# Substitutions in an antibody Fv against a DUF2513 protein

The target was a DUF2513 domain-containing protein from Rhodobacterales.

Target sequence: MKRSLDLIREILIAIEDYEPERISSLQTLSPKDFSGTEAENYHHIKMLRDAGLIDLAGQPLLSGDFPISGMTMSGHDFLDAIRDQGVWDKTKNRLSKAGGWTLDLVLAVAKEELKRRLGLGLQDL

Starting Fv, numbered sequentially along each chain: VH: QVQLVQSGAEVKKPGASVKVSCKASGYISNLQPAHWVRQAPGQGLEWMGRILPAAGTAKYAPRLQDRVTMTRDTSTSTVYMELSSLRSEDTAVYYCARNDPDGAMAYWGQGTTVTVSS VL: DVVMTQSPLSLPVTLGQPASISCKSSQSVANKFGMSMLHWFQQRPGQSPRRLIYKVSNRDSGVPDRFSGSGSGTDFTLKISRVEAEDVGVYYCMQDRYDPETFGQGTRLEIK

Predicted structure:
Amino acid sequence: MKRSLDLIREILIAIEDYEPERISSLQTLSPKDFSGTEAENYHHIKMLRDAGLIDLAGQPLLSGDFPISGMTMSGHDFLDAIRDQGVWDKTKNRLSKAGGWTLDLVLAVAKEELKRRLGLGLQDL
Amino acid sequence: QVQLVQSGAEVKKPGASVKVSCKASGYISNLQPAHWVRQAPGQGLEWMGRILPAAGTAKYAPRLQDRVTMTRDTSTSTVYMELSSLRSEDTAVYYCARNDPDGAMAYWGQGTTVTVSS
Amino acid sequence: DVVMTQSPLSLPVTLGQPASISCKSSQSVANKFGMSMLHWFQQRPGQSPRRLIYKVSNRDSGVPDRFSGSGSGTDFTLKISRVEAEDVGVYYCMQDRYDPETFGQGTRLEIK
């Protein structure tokens, strides 16, 4: 069973390239298409909306799919902190020692790891 | 108008691998999954799996899970299916198909014939 | 796995007459909102499959209105009100409610 942290990252990665001006038809997130069970995926999409990381364009369709409006600024900032696999692996390792997590804690730990890596090398952001 | 164009026919020996590509022309959202479906000569359709191009996440038919890998390259609008440890029973036409917002398998590629013979 | 059983497997029809194809699933293919995730595809000789009907009864764009779908629970039907020569081919039902997604065995429609 995949951990829910990885599922959050997976869903955010999938939404990142959404461009509403290019898309003439409704775009949806299908709970069937992500790594977790359909129920886990459905719950995580709702959690990301409720946490203010993604915008949905309404209630779930009768298919069970979520109409998507895009990612919020907070969602982009969150994904930017966890996009790099090395940062993400270290973030997860540190969180596993804590016995629990919140999205705010995940972001704080990920930002710490990103700063440490930038302090070890030159990278313009 | 969306078209799916698949790579050409392949002849393989048992034990080899084959990788089939499927390139979309026209726009299809990376949030719409791509499927692979095969059809042995004179037989019906068998679902092999799907991949969500935006995330790279794949789900495989359990019967094939140990031998099939699906990948994508979003920069070229291409999805791939690789089948390893080929057997004569894998001789089939391999189709890619893509969802639209209304549901499953709205668009189909032309098919790729894979022949496995000794 | 959800087994999709079609009948008949071979369907010779006189041109201009109706045709009816049954598809039965081994369990309900309805989602939690009550929508049956059951679809119909046509494969003409030598061609790729083509979606005809999605979610039981919705005709795809460009599909003639002589094609209709119906059903609920585990029993589904595709009807062609007046068969034309271009309707020759194999018809498949398919469910995508559960993984693995599964097709029926196919119904070969021929003009007699």
């Amino acid at each position: 069973m995949k951990r829910s942290l990885d599922l959050i990252r997976e869903i955010l990665i999938a939404i990142e390239d959404y461009e509403p001006e290019r898309i003439s038809s409704l775009q949806t997130l299908s709970p069937k298409d992500f790594s977790g069970t359909e129920a886990e995926n459905y719950h995580h999409i709702k959690m990301l909306r409720d946490a203010g990381l993604i915008d949905l364009a309404g209630q779930p369709l009768l298919s069970g799919d979520f109409p998507i409006s895009g990612m919020t600024m907070s969602g982009h900032d969150f994904l930017d902190a966890i996009r790099d696999q090395g940062v993400w692996d270290k973030t997860k390792n540190r969180l596993s020692k804590a016995g629990g997590w919140t999205l705010d804690l995940v972001l704080a730990v990920a930002k710490e790891e990103l700063k440490r890596r930038l302090g070890l090398g030159l990278q313009d952001l | 108008q969306v078209q799916l164009v698949q790579s050409g026919a392949e002849v393989k020996k048992p034990g080899a691998s084959v990788k089939v590509s499927c390139k979309a022309s026209g726009y299809i959202s990376n949030l719409q999954p791509a499927h692979w479906v095969r059809q042995a000569p004179g037989q019906g359709l068998e679902w092999m799996g799907r991949i969500l191009p935006a995330a790279g996440t794949a789900k495989y038919a359990p019967r094939l899970q140990d031998r099939v890998t699906m990948t994508r390259d979003t920069s070229t609008s291409t999805v791939y299916m690789e089948l390893s440890s080929l057997r004569s029973e894998d001789t089939a036409v391999y189709y890619c198909a893509r969802n639209d917002p209304d549901g499953a398998m709205a668009y189909w590629g032309q098919g790729t014939t894979v022949t496995v013979s000794s | 796995d959800v087994v999709m059983t079609q009948s008949p497997l071979s369907l010779p029809v006189t041109l201009g007459q109706p045709a009816s194809i049954s598809c039965k699933s081994s369990q309900s293919v309805a989602n939690k909102f009550g929508m049956s995730m059951l679809h119909w595809f046509q494969q003409r000789p030598g061609q790729s499959p083509r979606r005809l009907i999605y979610k039981v009864s919705n005709r795809d764009s460009g599909v003639p209105d002589r094609f209709s779908g119906s059903g609920s629970g585990t029993d589904f039907t595709l009807k062609i009100s007046r068969v034309e020569a271009e309707d020759v081919g194999v018809y498949y039902c398919m469910q995508d409610r559960y993984d693995p997604e599964t097709f029926g065995q196919g119904t070969r429609l021929e003009i007699k």

All structures and outcomes here were predicted computationally, and none was tested in the laboratory.

## Heavy-chain L52F

In the starting design, the first reference, heavy-chain Leu52 rested against target Asp33 and Phe34. With L52F, predicted binding was sharply reduced. The mutant could not be placed reliably on the target, perhaps because the ring needed more room than leucine.

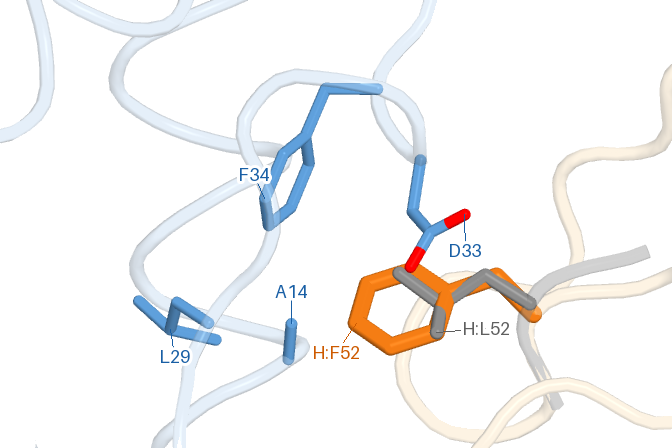
Heavy-chain L52F, with the old side chain gray, the new one orange, and target Ala14, Leu29, Asp33 and Phe34 blue. In every panel, a dashed line is a polar contact in that particular model; the text counts only contacts that most of the models share.

## Heavy-chain T57K

Heavy-chain Thr57 hydrogen-bonded to target Glu10 and touched Phe34 and Ser35. The T57K mutant scored below the reference. Lysine lay against Glu10 without forming a salt bridge, and the threonine's other interactions disappeared. A short hydroxyl side chain apparently fitted better than a long, charged one.

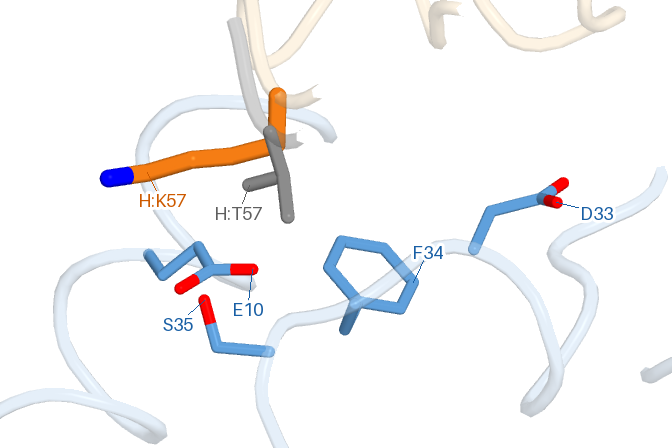
Heavy-chain T57K with target Glu10, Asp33, Phe34 and Ser35.

## Heavy-chain Y27K and L52F

This mutant combined L52F, beside target Asp33 and Phe34, with Y27K, which replaced a heavy-chain tyrosine lying against target Arg22 and Ile23. Predicted affinity was much lower, and no dependable binding arrangement emerged. L52F had done the same alone, so the pair revealed little about Y27K.

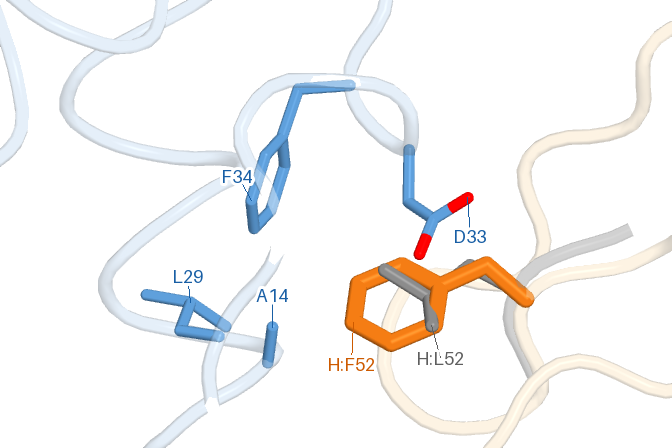
Heavy-chain L52F with target Ala14, Leu29, Asp33 and Phe34.

## Light-chain N31D

Light-chain Asn31 hydrogen-bonded to the backbone of target Leu62 and Ser63. N31D was predicted to be very harmful. Aspartate only grazed those residues, and other losses included the salt bridge from light-chain Asp99 to target Lys32. Unlike asparagine, a charged aspartate side chain cannot donate a hydrogen bond, which this stretch of backbone probably required.

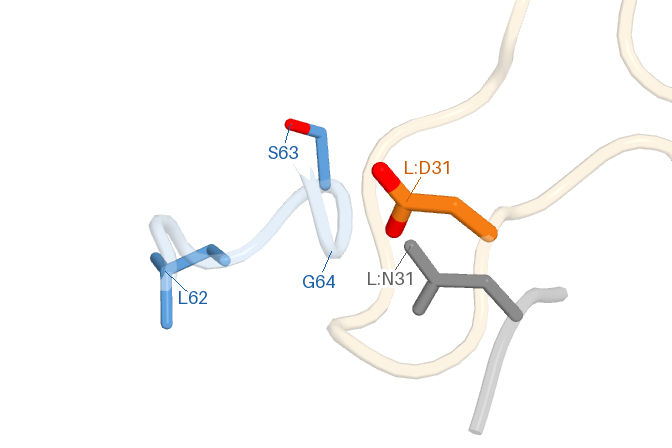
Light-chain N31D with target Leu62, Ser63 and Gly64.

## Light-chain F33M

Light-chain Phe33 sat against target Leu62 and Gly64. F33M left predicted binding essentially unchanged and was not adopted. Methionine retained the Leu62 contact, while contacts elsewhere were both gained and lost. A flexible hydrophobic side chain seemed an adequate replacement for the ring.

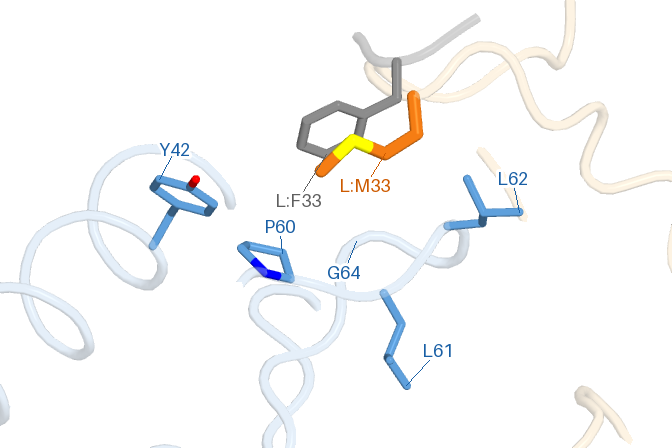
Light-chain F33M with target Tyr42, Pro60, Leu61, Leu62 and Gly64.

## Heavy-chain Y27K

Made alone, Y27K removed the heavy-chain tyrosine that leaned on target Arg22 and Ile23. Predicted binding was improved, and this mutant became the reference. Lysine hardly reached either residue and gained no partner, so the contacts did not explain the improvement.

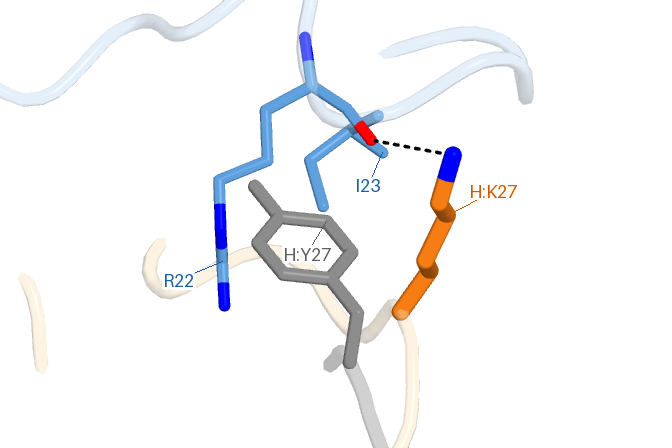
Heavy-chain Y27K with target Arg22 and Ile23.

## Heavy-chain P33S

Heavy-chain Pro33 lay against target Asp33. P33S was predicted to be helpful and joined Y27K in the reference. Serine hydrogen-bonded to Asp33, and its hydroxyl probably suited the acidic residue better than the nonpolar proline ring had.

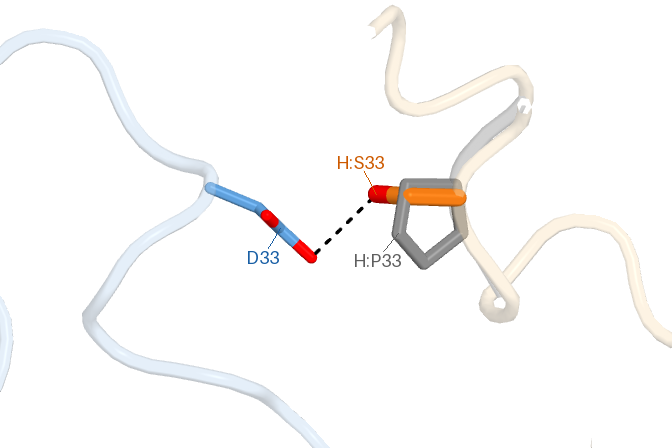
Heavy-chain P33S with target Asp33.

## Light-chain N31S and F33M

N31S replaced the light-chain asparagine bonded to the backbone of target Leu62 and Ser63, while F33M replaced a ring that now touched target Tyr42, Leu62 and Gly64. The mutant scored above the reference, and both substitutions were carried forward.

Ser31 hydrogen-bonded to the target's Leu62 backbone and touched Ser63, consistent with a need for a donor there, while Met33 stayed against Leu62. Heavy-chain Ser29 and Leu31 gained contacts with target Ile23 and Tyr18, respectively. Light-chain Met37 reached target Ser63, and light-chain Lys32 left target Tyr42. F33M had been predicted to be harmless in an earlier background, but N31S was never tried alone, so neither could be given sole credit.

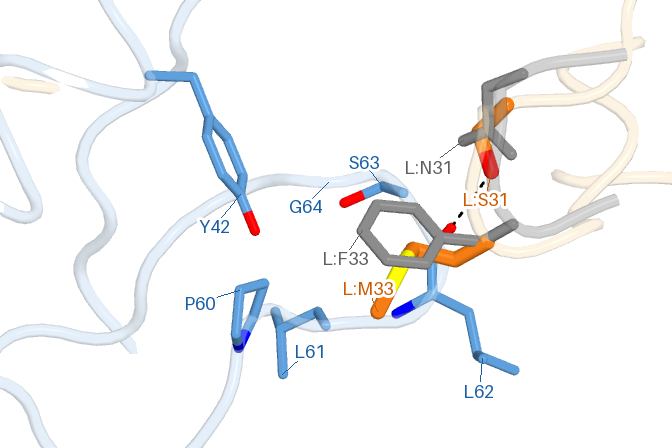
Light-chain N31S and F33M with target Tyr42 and Pro60 through Gly64.

## Light-chain K55D

Light-chain Lys55, in CDR-L2, only brushed target Ser63. K55D gave a much lower predicted affinity. Aspartate made no lasting contact with the target, and light-chain Met37 lost its contact with Ser63. These small changes hardly accounted for the drop, though the charge reversal may have disturbed local electrostatics.

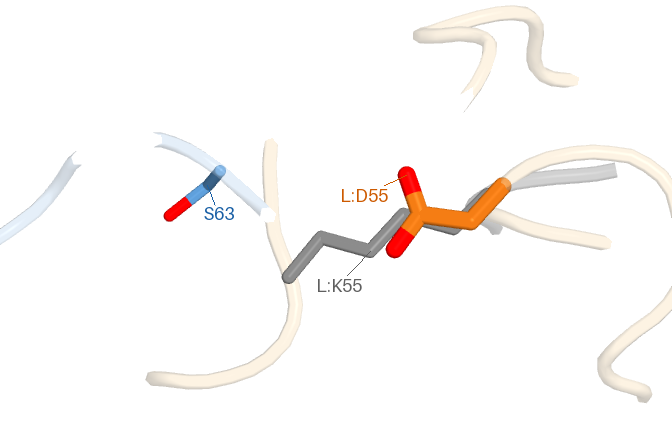
Light-chain K55D with target Ser63.

## Heavy-chain K59W

Heavy-chain Lys59 hydrogen-bonded to the backbone of target Phe34. The K59W mutant scored far below the reference. Its modelled complex was too uncertain for contacts to be read, but a bulky, rigid indole may have been unable to reproduce that bond.

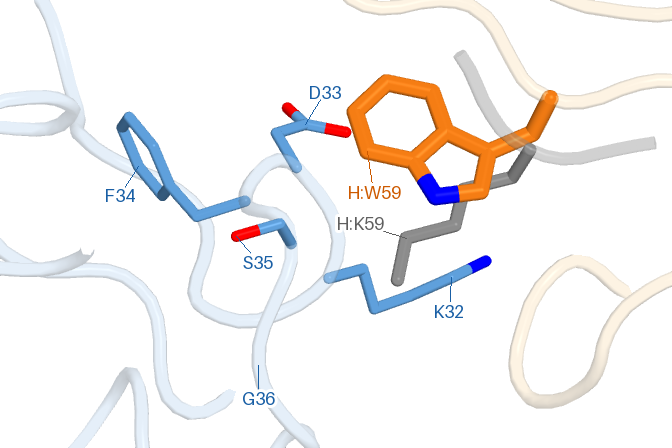
Heavy-chain K59W with target Lys32 through Gly36.

## Heavy-chain K59Q

K59Q put a neutral amide in place of the same lysine at the target's Phe34 backbone. Predicted binding was reduced, though less than with tryptophan. Glutamine touched target Asp33 instead of bonding to Phe34. Among other shifts, heavy-chain Thr57 traded its hydrogen bond to target Glu10 for one to the Asp33 backbone. Both substitutions at position 59 suggested that lysine's reach or charge mattered.

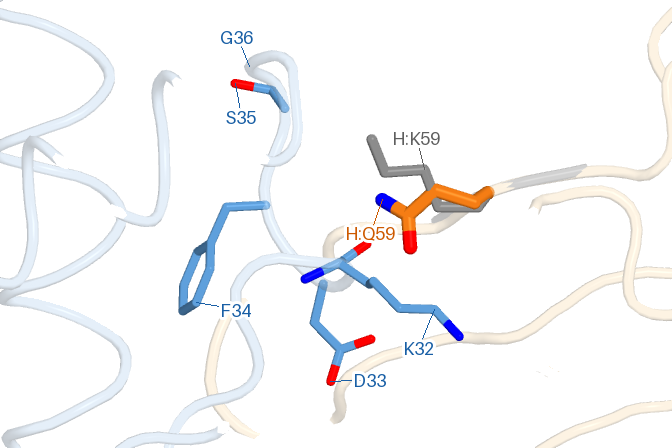
Heavy-chain K59Q with target Lys32 through Gly36.

## Heavy-chain K27D and A55R

K27D and A55R changed heavy-chain residues with only marginal contacts: Lys27 near target Arg22 and Ile23, and Ala55 near target Glu10, Ala14 and Phe34. Together they were predicted to be very harmful.

Asp27 touched target Ile23 and hydrogen-bonded to Ser24. Arg55 lay against target Glu10 and Ile13, close to the positive Arg9, while heavy-chain Asn30 and Ala54 lost hold of target Asp17. Repulsion and these losses may have outweighed the new bonds, but neither substitution was isolated.

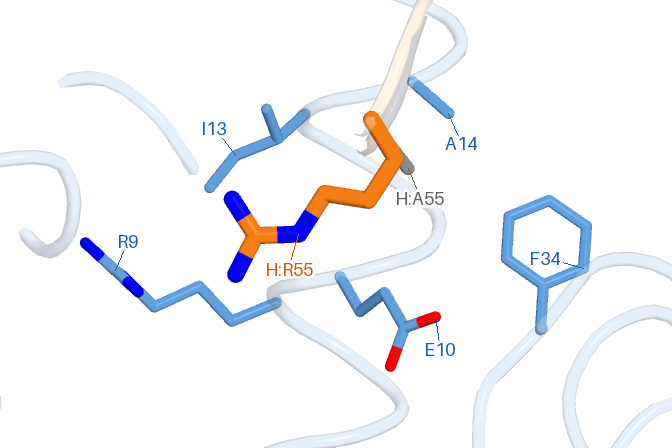
Heavy-chain A55R with target Arg9, Glu10, Ile13, Ala14 and Phe34.

## Heavy-chain K27Y and S33P

K27Y and S33P restored the starting heavy chain, removing the lysine that skimmed target Arg22 and Ile23 and the serine bonded to target Asp33. Predicted affinity was lower than for the reference. Tyrosine regained its old contacts, but proline scarcely met Asp33, and other losses included the contact of heavy-chain Pro101 with target Leu26. The missing hydrogen bond plausibly contributed, and the result agreed with both earlier single substitutions.

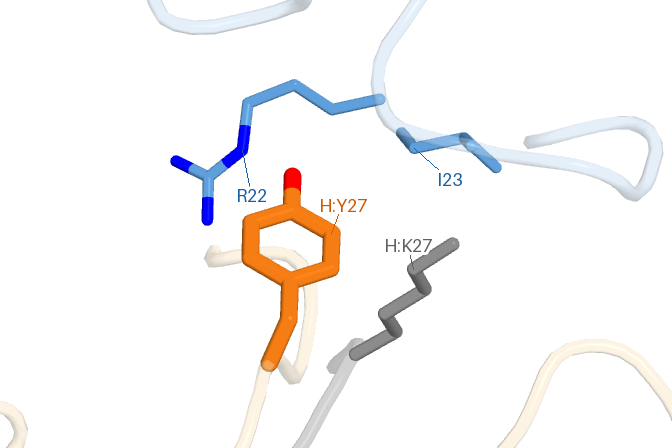
Heavy-chain K27Y with target Arg22 and Ile23.

## Heavy-chain A54Y

Heavy-chain Ala54 nestled against Ala14 and Asp17 on a target helix. A54Y greatly reduced predicted binding. Tyrosine kept those contacts, touched target Ile13 and hydrogen-bonded to its backbone. However, heavy-chain Asn30 lost target Asp17, and heavy-chain Leu31 lost target Tyr18. The large ring probably made its contacts at the expense of neighbouring CDR-H1.

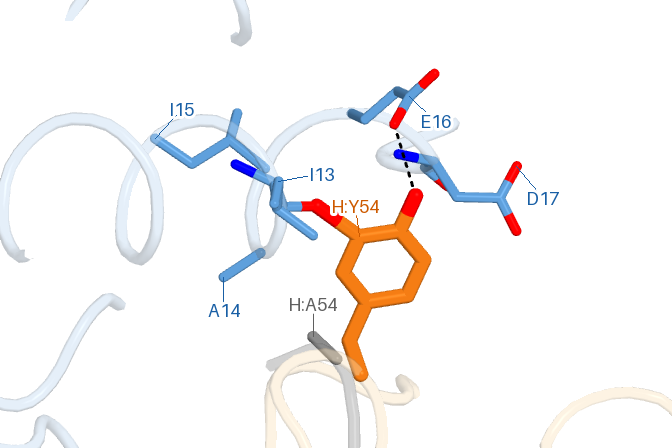
Heavy-chain A54Y with target Ile13 through Asp17.

## Heavy-chain R50T

Heavy-chain Arg50 formed a salt bridge with target Asp33 and hydrogen-bonded to the backbone of target Lys32, near that lysine's positive charge. R50T scored far below the reference and yielded no trustworthy complex. Short, neutral threonine presumably could replace neither interaction, and any relief of repulsion did not compensate.

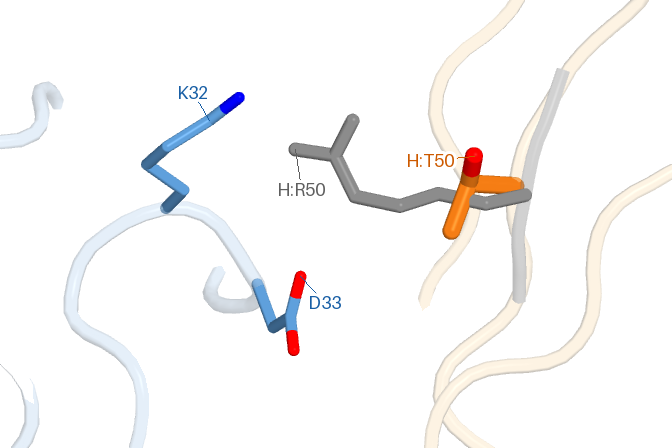
Heavy-chain R50T laid onto the earlier design's pose, with target Lys32 and Asp33.

## The final design and what the predictions favored

The best design carried heavy-chain Y27K and P33S with light-chain N31S and F33M. It scored far above the start, and its interface was predicted with confidence.

Final Fv: VH: QVQLVQSGAEVKKPGASVKVSCKASGKISNLQSAHWVRQAPGQGLEWMGRILPAAGTAKYAPRLQDRVTMTRDTSTSTVYMELSSLRSEDTAVYYCARNDPDGAMAYWGQGTTVTVSS VL: DVVMTQSPLSLPVTLGQPASISCKSSQSVASKMGMSMLHWFQQRPGQSPRRLIYKVSNRDSGVPDRFSGSGSGTDFTLKISRVEAEDVGVYYCMQDRYDPETFGQGTRLEIK

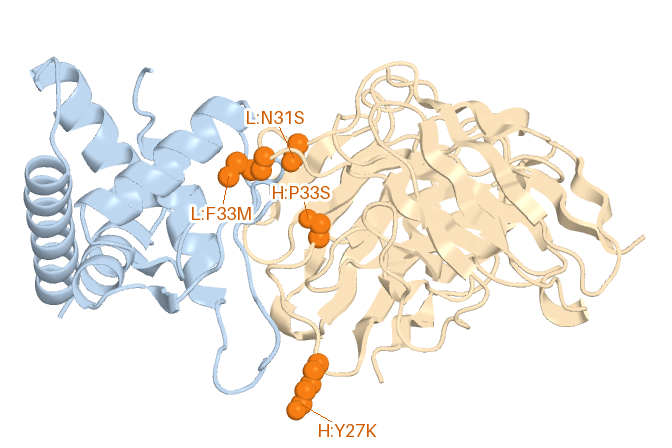
The final complex, with the target pale blue, the binder pale orange and side chains that differ from the start as orange spheres.

The predictions favored well-placed polar partners for the target loop from Lys32 to Phe34: arginine at heavy-chain 50, serine at 33 and lysine at 59, with leucine at 52 for packing. Light-chain Asp96 and Asp99 also engaged target Lys32, and light-chain Arg97 paired with target Glu38, although these were never varied.

Along the target helix from Glu10 to Asp17, compact residues were preferred, namely heavy-chain Thr57 and Ala54, alongside the contacts made by heavy-chain Asn30 and Leu31. At target Leu62 and Ser63, the predictions favored a small, neutral hydrogen-bond donor at light-chain 31 and accepted either phenylalanine or methionine at 33. Lysine was preferred to tyrosine at heavy-chain 27, for unclear reasons.

The changes to avoid, by these predictions, were aromatic bulk at heavy-chain 52 or 54, replacement of heavy-chain Arg50 or Lys59, lysine at heavy-chain 57, aspartate at light-chain 31 or 55, and heavy-chain K27D combined with A55R. Extra contacts at a substituted residue did not ensure higher predicted affinity, especially when its neighbours lost theirs.